# Mutating an antibody Fv against SdhE

The target is FAD assembly factor SdhE from Enterobacterales: MKNNEKSRILWACRRGMLELDIIIMRFFKKKYDHISYHQQKLFIELLKCDDIDLFNWIINRHKPQNIKLQHIIQLIHQNNSLYYI

The starting Fv, with VH and VL each numbered sequentially: VH: DVQLQESGPSLVKPSQTLSLTCSVTGDSITFYLWSWIRKFPGNRLEYMGYVDSEGETGYNPSLKSRISITRDTSKNQYYLDLNSVTTEDTATYYCANLSRNYWGQGTLVTVSA VL: DIVLTQSPATLSVTPGNSVSLSCRASQSVGINLHWYQQKSHESPRLLIKFASILESGIPSRFSGSGSGTDFTLSINSVETEDFGMYFCQQSSRAPITFGGGTKLEIK

Predicted starting complex, target first:
Amino acid sequence: MKNNEKSRILWACRRGMLELDIIIMRFFKKKYDHISYHQQKLFIELLKCDDIDLFNWIINRHKPQNIKLQHIIQLIHQNNSLYYI
Amino acid sequence: DVQLQESGPSLVKPSQTLSLTCSVTGDSITFYLWSWIRKFPGNRLEYMGYVDSEGETGYNPSLKSRISITRDTSKNQYYLDLNSVTTEDTATYYCANLSRNYWGQGTLVTVSA
Amino acid sequence: DIVLTQSPATLSVTPGNSVSLSCRASQSVGINLHWYQQKSHESPRLLIKFASILESGIPSRFSGSGSGTDFTLSINSVETEDFGMYFCQQSSRAPITFGGGTKLEIK
């Protein structure tokens, strides 16, 4: 991934909401380069959604009506719940 | 139902470490941000800091040299340690998850000789 | 730090009348501004989230408006159980901050 493209995506990850910024930026930094190109495109489409929708899907765990977004949101949820004890 | 319950001493002497426990039932502390918030006499609220889903912390800069927030996922508990307390640290301490609107009932901690 | 300035500090009202409480942020918080009620010896109670969204279980006489730096909590036809402290809280940037509060008391 080129530095210009990665910088643009990182900028879009910043929503101006503290908890959402932590979750989204962590996913981008740790997982984005390791998911498929199809999943990367879905992540970029997710970043175009409104902050209230992202809060409800990611933090409140509501499912989006758009089925295409459900997959990438599930990956974000998996990253936030994965840790070593 | 989700419940948060603060526990710990109600009286701490100056220069000691104030240590509190938040016991969480009904949800896992391995998700979201879990916070400590305090209310001073005179009704001023201060956000102290959080521990997140991966165990990383963020602290209020006003407390950064004195505060530590830790967790024990096997007990579903997270903790506050505030070092070198003074009488100005007298407050009601709350554990909370703001995004989920979970609050403990609060515990009054008095710092007095 | 984002400073939240609430006015007035105290608001006396006769039950049945309507009131508005102000919160001003020192820099834009977008819609990341929330309103709490707190009564003596109780935990804060969330009323309004994201400037204008009523929290589930909160009476419809409560409403919120604003974005950026200027926010208003409105209580239509104040009831006796509404007296207490009201705080705004921003969640845009660390550290999370609260306003100094408005005390709503019976006239």
């Amino acid at each position: 991934m080129k530095n210009n493209e990665k910088s643009r995506i990182l900028w879009a990850c910043r929503r101006g909401m503290l908890e959402l910024d932590i979750i989204i930026m962590r996913f981008f930094k740790k997982k984005y380069d390791h998911i498929s190109y199809h999943q990367q495109k879905l992540f970029i489409e997710l970043l175009k959604c409104d902050d209230i929708d992202l809060f409800n899907w990611i933090i409140n765990r509501h499912k989006p009506q758009n089925i295409k977004l459900q997959h990438i949101i599930q990956l974000i949820h998996q990253n936030n719940s994965l840790y070593y004890i | 139902d989700v419940q948060l319950q603060e526990s710990g001493p109600s009286l701490v002497k100056p220069s000691q470490t104030l240590s509190l426990t938040c016991s969480v039932t009904g949800d896992s502390i391995t998700f979201y941000l879990w916070s400590w918030i305090r209310k001073f006499p005179g009704n001023r609220l201060e956000y102290m800091g959080y521990v997140d889903s991966e165990g990383e912390t963020g602290y209020n800069p006003s407390l950064k040299s004195r505060i530590s927030i830790t967790r024990d996922t096997s007990k579903n508990q997270y903790y506050l340690d505030l070092n070198s307390v003074t009488t100005e640290d007298t407050a009601t301490y709350y554990c909370a998850n703001l995004s989920r609107n979970y609050w403990g009932q609060g515990t009054l901690v008095t710092v007095s000789a | 730090d984002i400073v939240l300035t609430q006015s007035p500090a105290t608001l006396s009202v006769t039950p049945g009348n309507s009131v508005s409480l102000s919160c001003r942020a020192s820099q834009s918080v977008g819609i990341n501004l929330h309103w709490y009620q707190q009564k003596s010896h109780e935990s804060p109670r969330l009323l309004i989230k994201f400037a204008s969204i009523l929290e589930s279980g909160i009476p419809s006489r409560f409403s919120g408006s604003g974005s950026g730096t200027d926010f208003t909590l409105s209580i239509n036809s104040v009831e006796t159980e509404d007296f207490g402290m009201y705080f705004c809280q921003q969640s845009s940037r660390a550290p999370i901050t609260f306003g100094g509060g408005t005390k709503l008391e019976i006239k």

Every structure and binding outcome here is a computer prediction, not a measurement.

## VL N32->T and VL S91->T

If VL N32->T and S91->T are engineered into this binder, the target is predicted to find it a tighter partner. VL T32, like the asparagine, hydrogen-bonds to the backbone of target G16 and rests against target M17. VL T91 keeps the backbone-to-backbone bond with target L18. These unchanged contacts do not explain the gain. The variant becomes the running best.

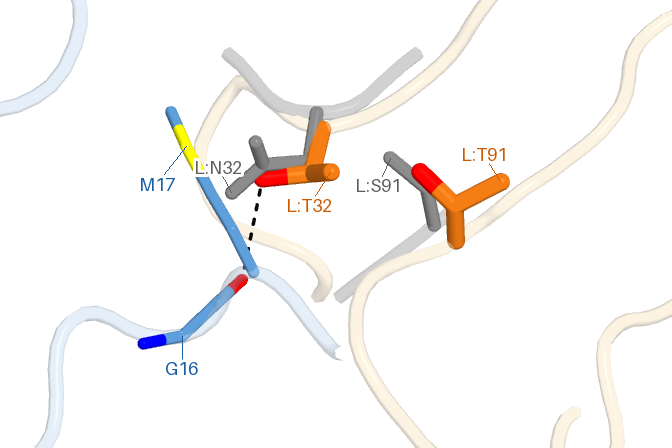
VL N32->T and S91->T, with old side chains in gray, new ones in orange, and target G16 and M17 in blue. These views use one predicted model apiece and draw its polar contacts as dashes; the text counts only contacts that most of the models share.

## VH E54->Q, VH N101->D and VL S92->H

The variant with VH E54->Q, VH N101->D and VL S92->H seems, as modelled, to bind far less strongly than the running best. Beforehand, VH E54 forms salt bridges with target R26 and K30, VL S92 bonds to the backbone of target G16, and VH N101 has no lasting contact. The variant cannot be placed reliably on the target, and no single mutation can be blamed.

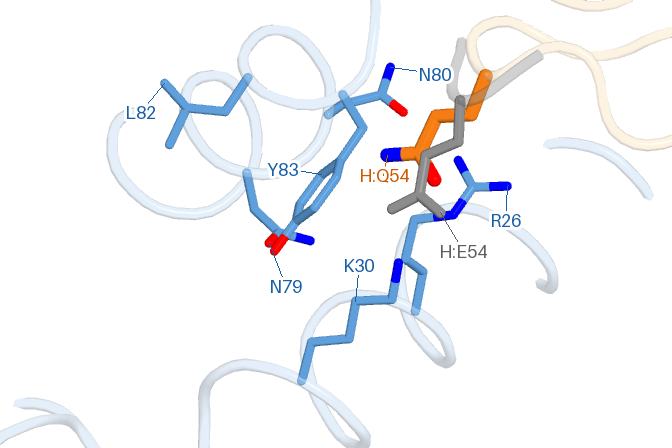
VH E54->Q near target R26, K30, N79 and N80.

## VH Y32->E, VH E54->K and VL S92->A

Together, VH Y32->E, VH E54->K and VL S92->A are predicted to make the Fv bind much worse. They remove an aromatic ring from target I59, reverse the charge facing target R26 and K30, and replace a serine bonded to target G16. A lysine beside basic residues plausibly causes repulsion, but there is no dependable structure to show it.

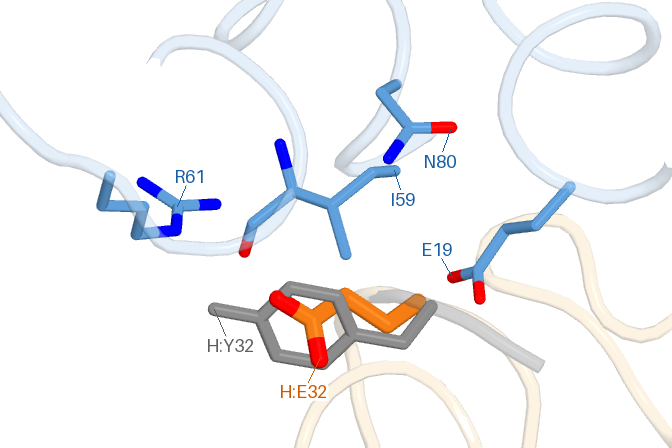
VH Y32->E laid onto the earlier design's pose, near target E19, I59 and R61.

## VH S53->K

VH S53->K raises a flag for a large predicted affinity loss. In the running best, VH S53 sits against target N80 and hydrogen-bonds to its backbone and to target R26. The variant's placement is uncertain, but a long, positive lysine probably suits neither this close fit nor the neighbouring arginine. Serine stays.

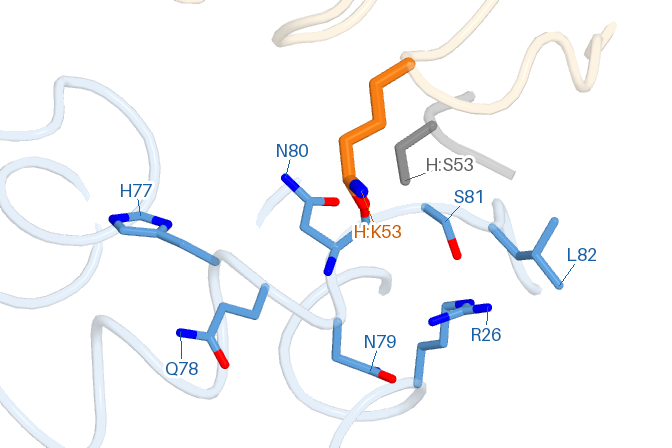
VH S53->K near target R26, N79, N80 and S81.

## VH G58->S, VL T91->S and VL S92->H

For VH G58->S, VL T91->S and VL S92->H, the computed consequence for complex formation is a gain. VL H92 keeps the hydrogen bond to the backbone of target G16 and also packs against that residue. VL 91, back to serine, keeps its backbone bond with target L18, while VH 58 has no stable contact before or after.

Elsewhere, VH F31 reaches target I23 and VH Y32 bonds to the backbone of target I59, though VH Y50 leaves target I22. The histidine's added packing may help, but its share is not isolated. This variant becomes the running best.

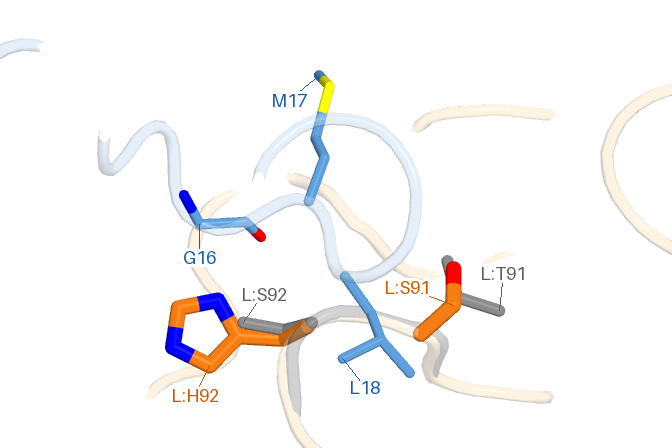
VL S92->H and T91->S beside target G16, M17 and L18.

## VH L33->D

With VH L33->D, binding is expected to be far looser than in the running best. VH L33 lies against target E19 and I22, and its backbone hydrogen-bonds to E19. No reliable complex emerges with aspartate, which likely gives up hydrophobic packing while bringing a negative charge next to the target's glutamate.

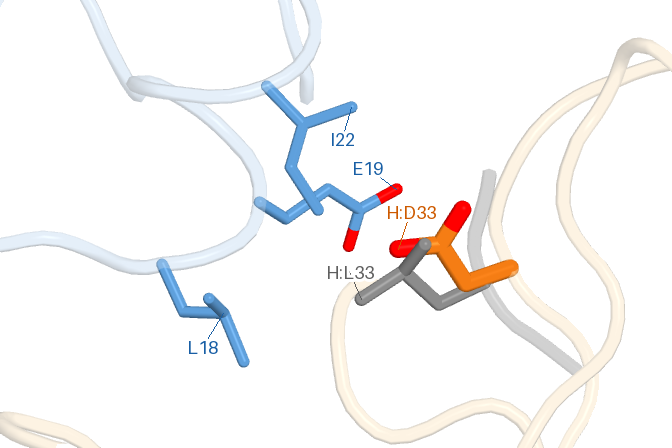
VH L33->D laid onto the earlier design's pose, with target L18, E19 and I22.

## VH F31->R, VH L33->I and VL S91->D

If VH F31->R, VH L33->I and VL S91->D are introduced, the target is predicted to find the Fv a looser partner. VH F31 contacts target I23, R61 and N80, whereas arginine retains only R61, putting like charges together. VH I33 holds on to target E19 but loses target I22, and VH Y32 loses its packing against target E19 and its bond to the backbone of target I59.

VL D91 adds contact with target M17, and VH R100 bonds to the backbone of target N60. Repulsion and lost packing may outweigh these additions, and the variant is dropped.

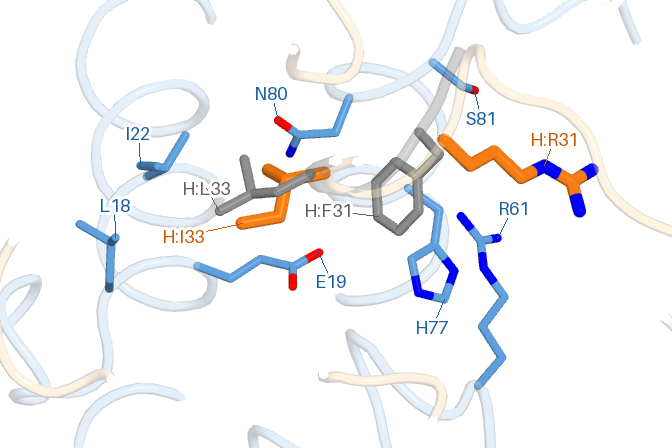
VH F31->R and L33->I with target E19, I22, R61 and N80.

## VH F31->I, VL F50->M and VL A94->K

In the prediction, the VH F31->I, VL F50->M and VL A94->K variant appears to bind far less strongly than the running best. All the replaced residues provide nonpolar packing: VH F31 with target I23, R61 and N80, VL F50 with target M17, I52 and F55, and VL A94 with target L18. The new contacts are unknown, but losing the rings or placing a charge against leucine could be costly.

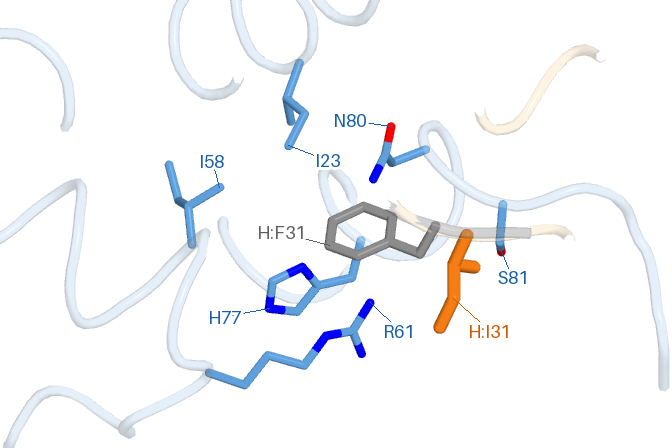
VH F31->I near target I23, R61 and N80.

## VH Y32->N, VH S99->Y and VL H92->L

Combining VH Y32->N, VH S99->Y and VL H92->L makes modelled binding much worse. In the running best, VH Y32 engages target E19, I59 and R61, VH S99 hydrogen-bonds to target E19 beside target F55, and VL H92 bonds to target G16. The variant finds no convincing binding position. Tyrosine may crowd the serine's site, and leucine's side chain cannot hydrogen-bond.

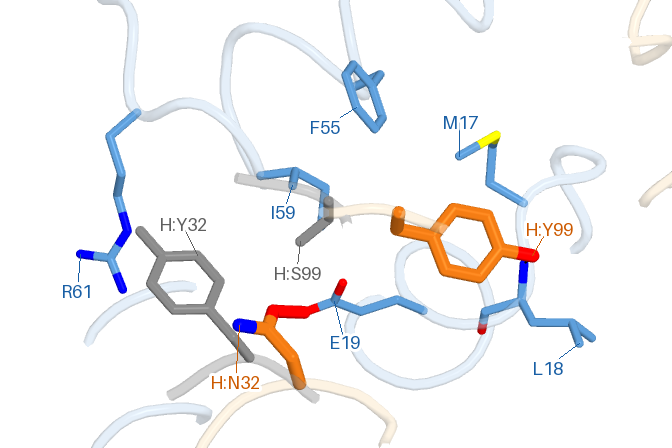
VH S99->Y and Y32->N with target E19, F55, I59 and R61.

## VH D52->T and VH R100->Y

The flag on VH D52->T with R100->Y is a large expected loss of affinity. VH D52 forms a salt bridge with target R26, which neutral threonine cannot reproduce, and VH R100 leans on target I59. With the variant's geometry unresolved, either the lost charge pair or the new ring could be responsible.

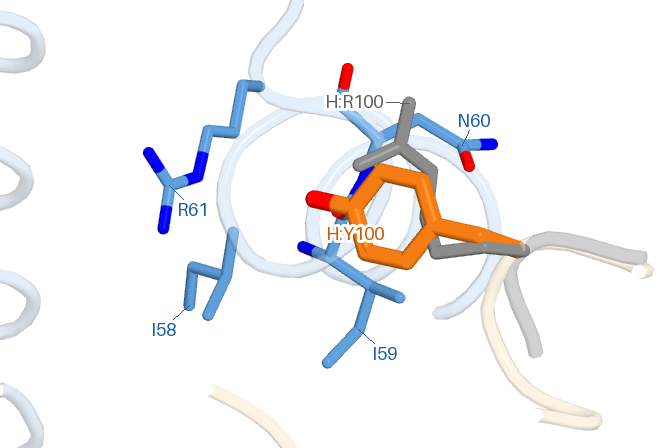
VH R100->Y laid onto the earlier design's pose, near target I59, N60 and R61.

## VH S99->I and VL I31->F

VH S99->I with VL I31->F brings a large computed loss in complex formation. VH I99 touches target E19, F55 and I59 but lacks the serine's hydrogen bond to E19. VL F31 loses the isoleucine's contact with target I52, and VH F31 slips off target I23. The added packing apparently cannot offset these losses, perhaps because it covers a carboxylate while removing a polar partner.

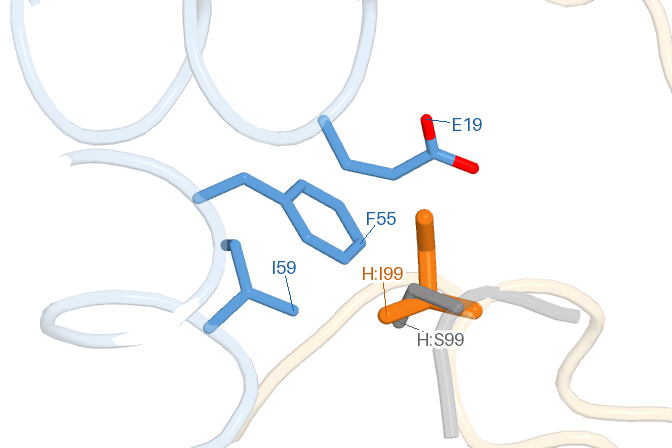
VH S99->I among target E19, F55 and I59.

## VH E54->D and VH S99->Y

The VH E54->D and S99->Y variant is predicted to be far looser than the running best, and its orientation on the target is unclear. Aspartate keeps the charge of VH E54 but has less reach toward target R26 and K30. VH S99 again gives way to a bulky residue beside target E19 and F55. Every such variant fares badly, suggesting a need for a small polar side chain, though each carries other mutations.

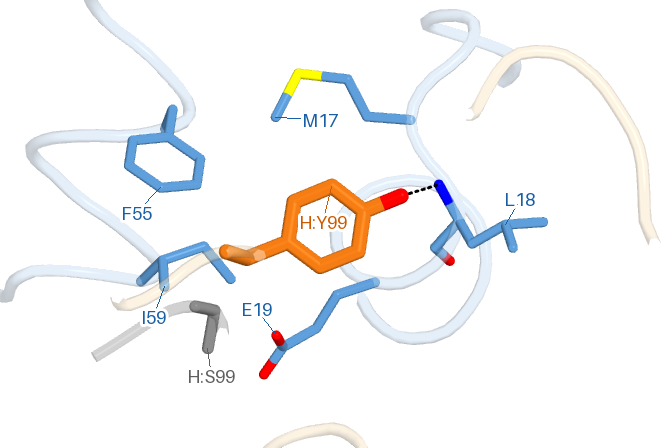
VH S99->Y near target E19, F55 and I59.

## VL T32->S

If VL T32->S is built in, the target is expected to find the Fv an essentially unchanged partner. Serine keeps the hydrogen bond to the backbone of target G16 but, lacking threonine's methyl group, no longer touches target M17. VL I31 picks up contact with that methionine, which may compensate. The running best keeps threonine.

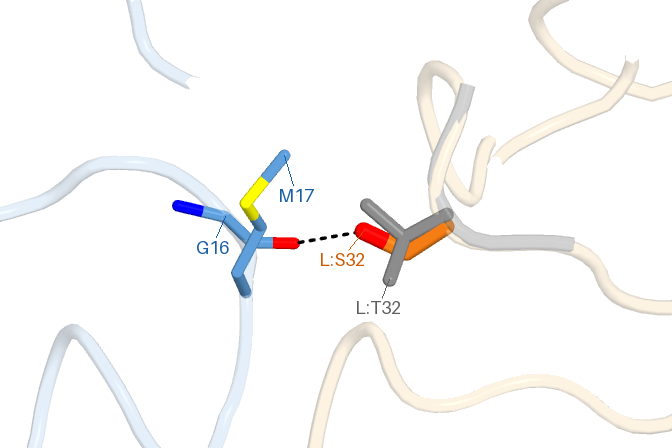
VL T32->S beside target G16 and M17.

## VH D52->E

The VH D52->E variant seems, by prediction, to bind about as strongly as the running best. Both acids form a salt bridge with target R26, so the flexible arginine apparently accommodates the extra length. Aspartate is retained.

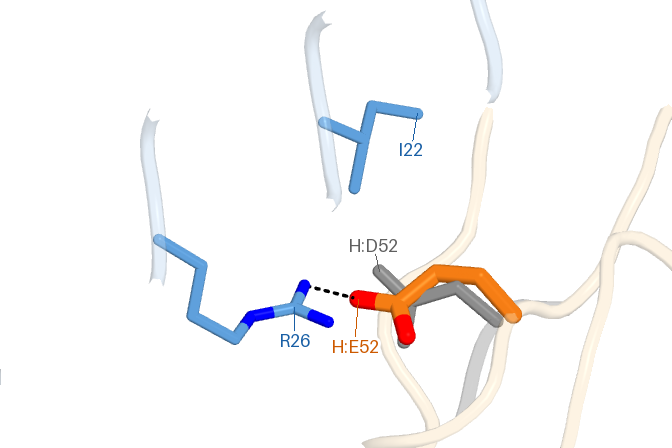
VH D52->E with target I22 and R26.

## VH R100->L, VL F50->I and VL I96->F

VH R100->L, VL F50->I and VL I96->F together make computed binding much worse. The original residues meet target I59, the target M17, I52 and F55 patch, and target L18, respectively. No trustworthy structure shows what replaces those contacts. Since all the new side chains are hydrophobic, shape probably matters as well as nonpolar character.

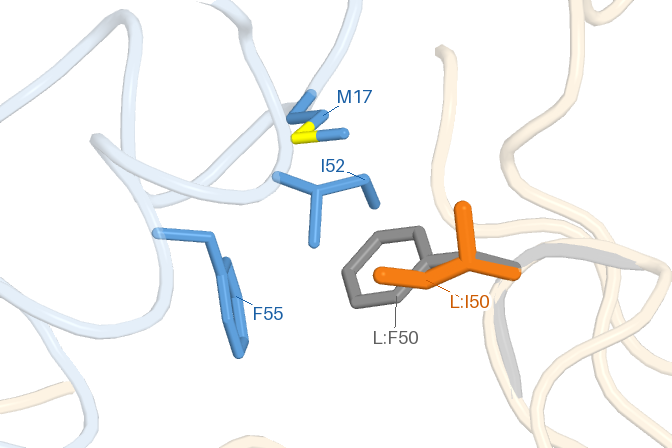
VL F50->I laid onto the earlier design's pose, with target M17, I52 and F55.

## VL F50->Y and VL H92->F

VL F50->Y with H92->F is flagged for a large predicted drop in affinity. VL Y50 still covers target M17, I52 and F55, and VH Y50 regains target I22. VL F92 stays against target G16 but loses the hydrogen bond to its backbone. That lost bond could explain the drop, as could a tyrosine hydroxyl in a hydrophobic patch.

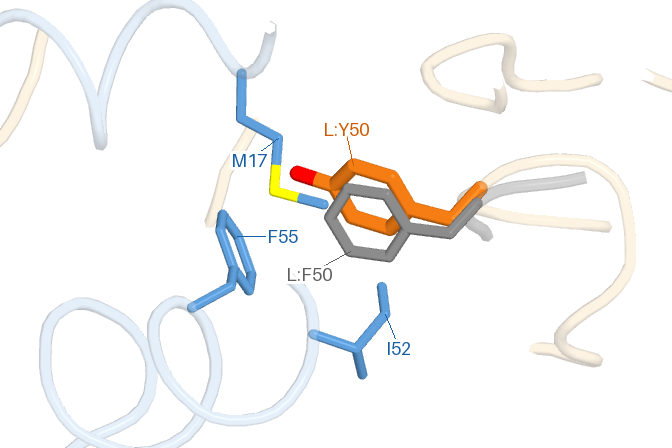
VL F50->Y against target M17, I52 and F55.

## VH E54->Q

With VH E54->Q alone, binding is predicted to be tighter than in the running best. Glutamine gives up the salt bridges with target R26 and K30, yet still lies along R26 and hydrogen-bonds to it. It also packs against target N80 and bonds to the backbone of target N79 and N80. VH T30 gains a backbone hydrogen bond to target S81, while VH F31 loses target I23 and N80, and VH Y32 loses target E19.

An amide can donate hydrogen bonds where a carboxylate cannot, which may explain the gain. The earlier poor result with this mutation therefore probably reflects its companions or their combination. This variant becomes the running best.

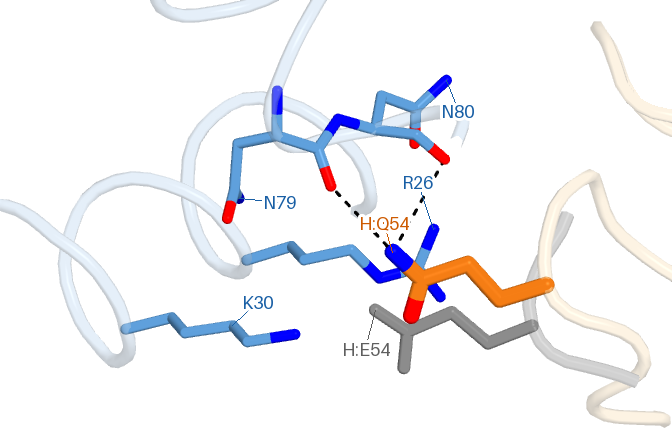
VH E54->Q with target R26, K30, N79 and N80.

## The Fv with VH E54->Q, VH G58->S, VL N32->T and VL S92->H

The overall best design has a confidently modelled interface and is predicted to bind far better than the starting Fv.

Its sequence: VH: DVQLQESGPSLVKPSQTLSLTCSVTGDSITFYLWSWIRKFPGNRLEYMGYVDSQGETSYNPSLKSRISITRDTSKNQYYLDLNSVTTEDTATYYCANLSRNYWGQGTLVTVSA VL: DIVLTQSPATLSVTPGNSVSLSCRASQSVGITLHWYQQKSHESPRLLIKFASILESGIPSRFSGSGSGTDFTLSINSVETEDFGMYFCQQSHRAPITFGGGTKLEIK

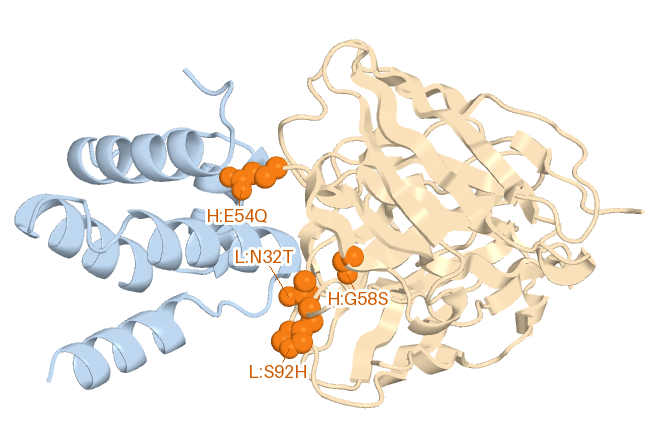
The whole final complex, with the target in pale blue, the Fv in pale orange and side chains that differ from the start as orange spheres.

## What SdhE wants from a binder

Along target G16 to L18, the predictions favor hydrogen bonds to the backbone. Threonine or serine serves at VL 32, and histidine at VL 92 adds packing, while VL 91 bonds through its own backbone. Nonpolar VL A94 and I96 meet target L18, VL I31 meets target I52, and VL F50 covers target M17, I52 and F55. Every variant replacing that phenylalanine fares much worse, though always alongside other mutations.

Around target E19 and I22, the predictions favor leucine at VH 33 and a small hydrogen-bond donor at VH 99, with aromatic VH F31 and Y32 nearby. Toward target R26 and N80, they favor either acid at VH 52, serine at VH 53 and neutral glutamine at VH 54.

The clearest changes to avoid are aspartate at VH 33 and lysine at VH 53, each of which would sit beside a like charge on the target. Combined mutations also argue, less directly, against bulk at VH 99, arginine at VH 31 and purely hydrophobic side chains at VL 92.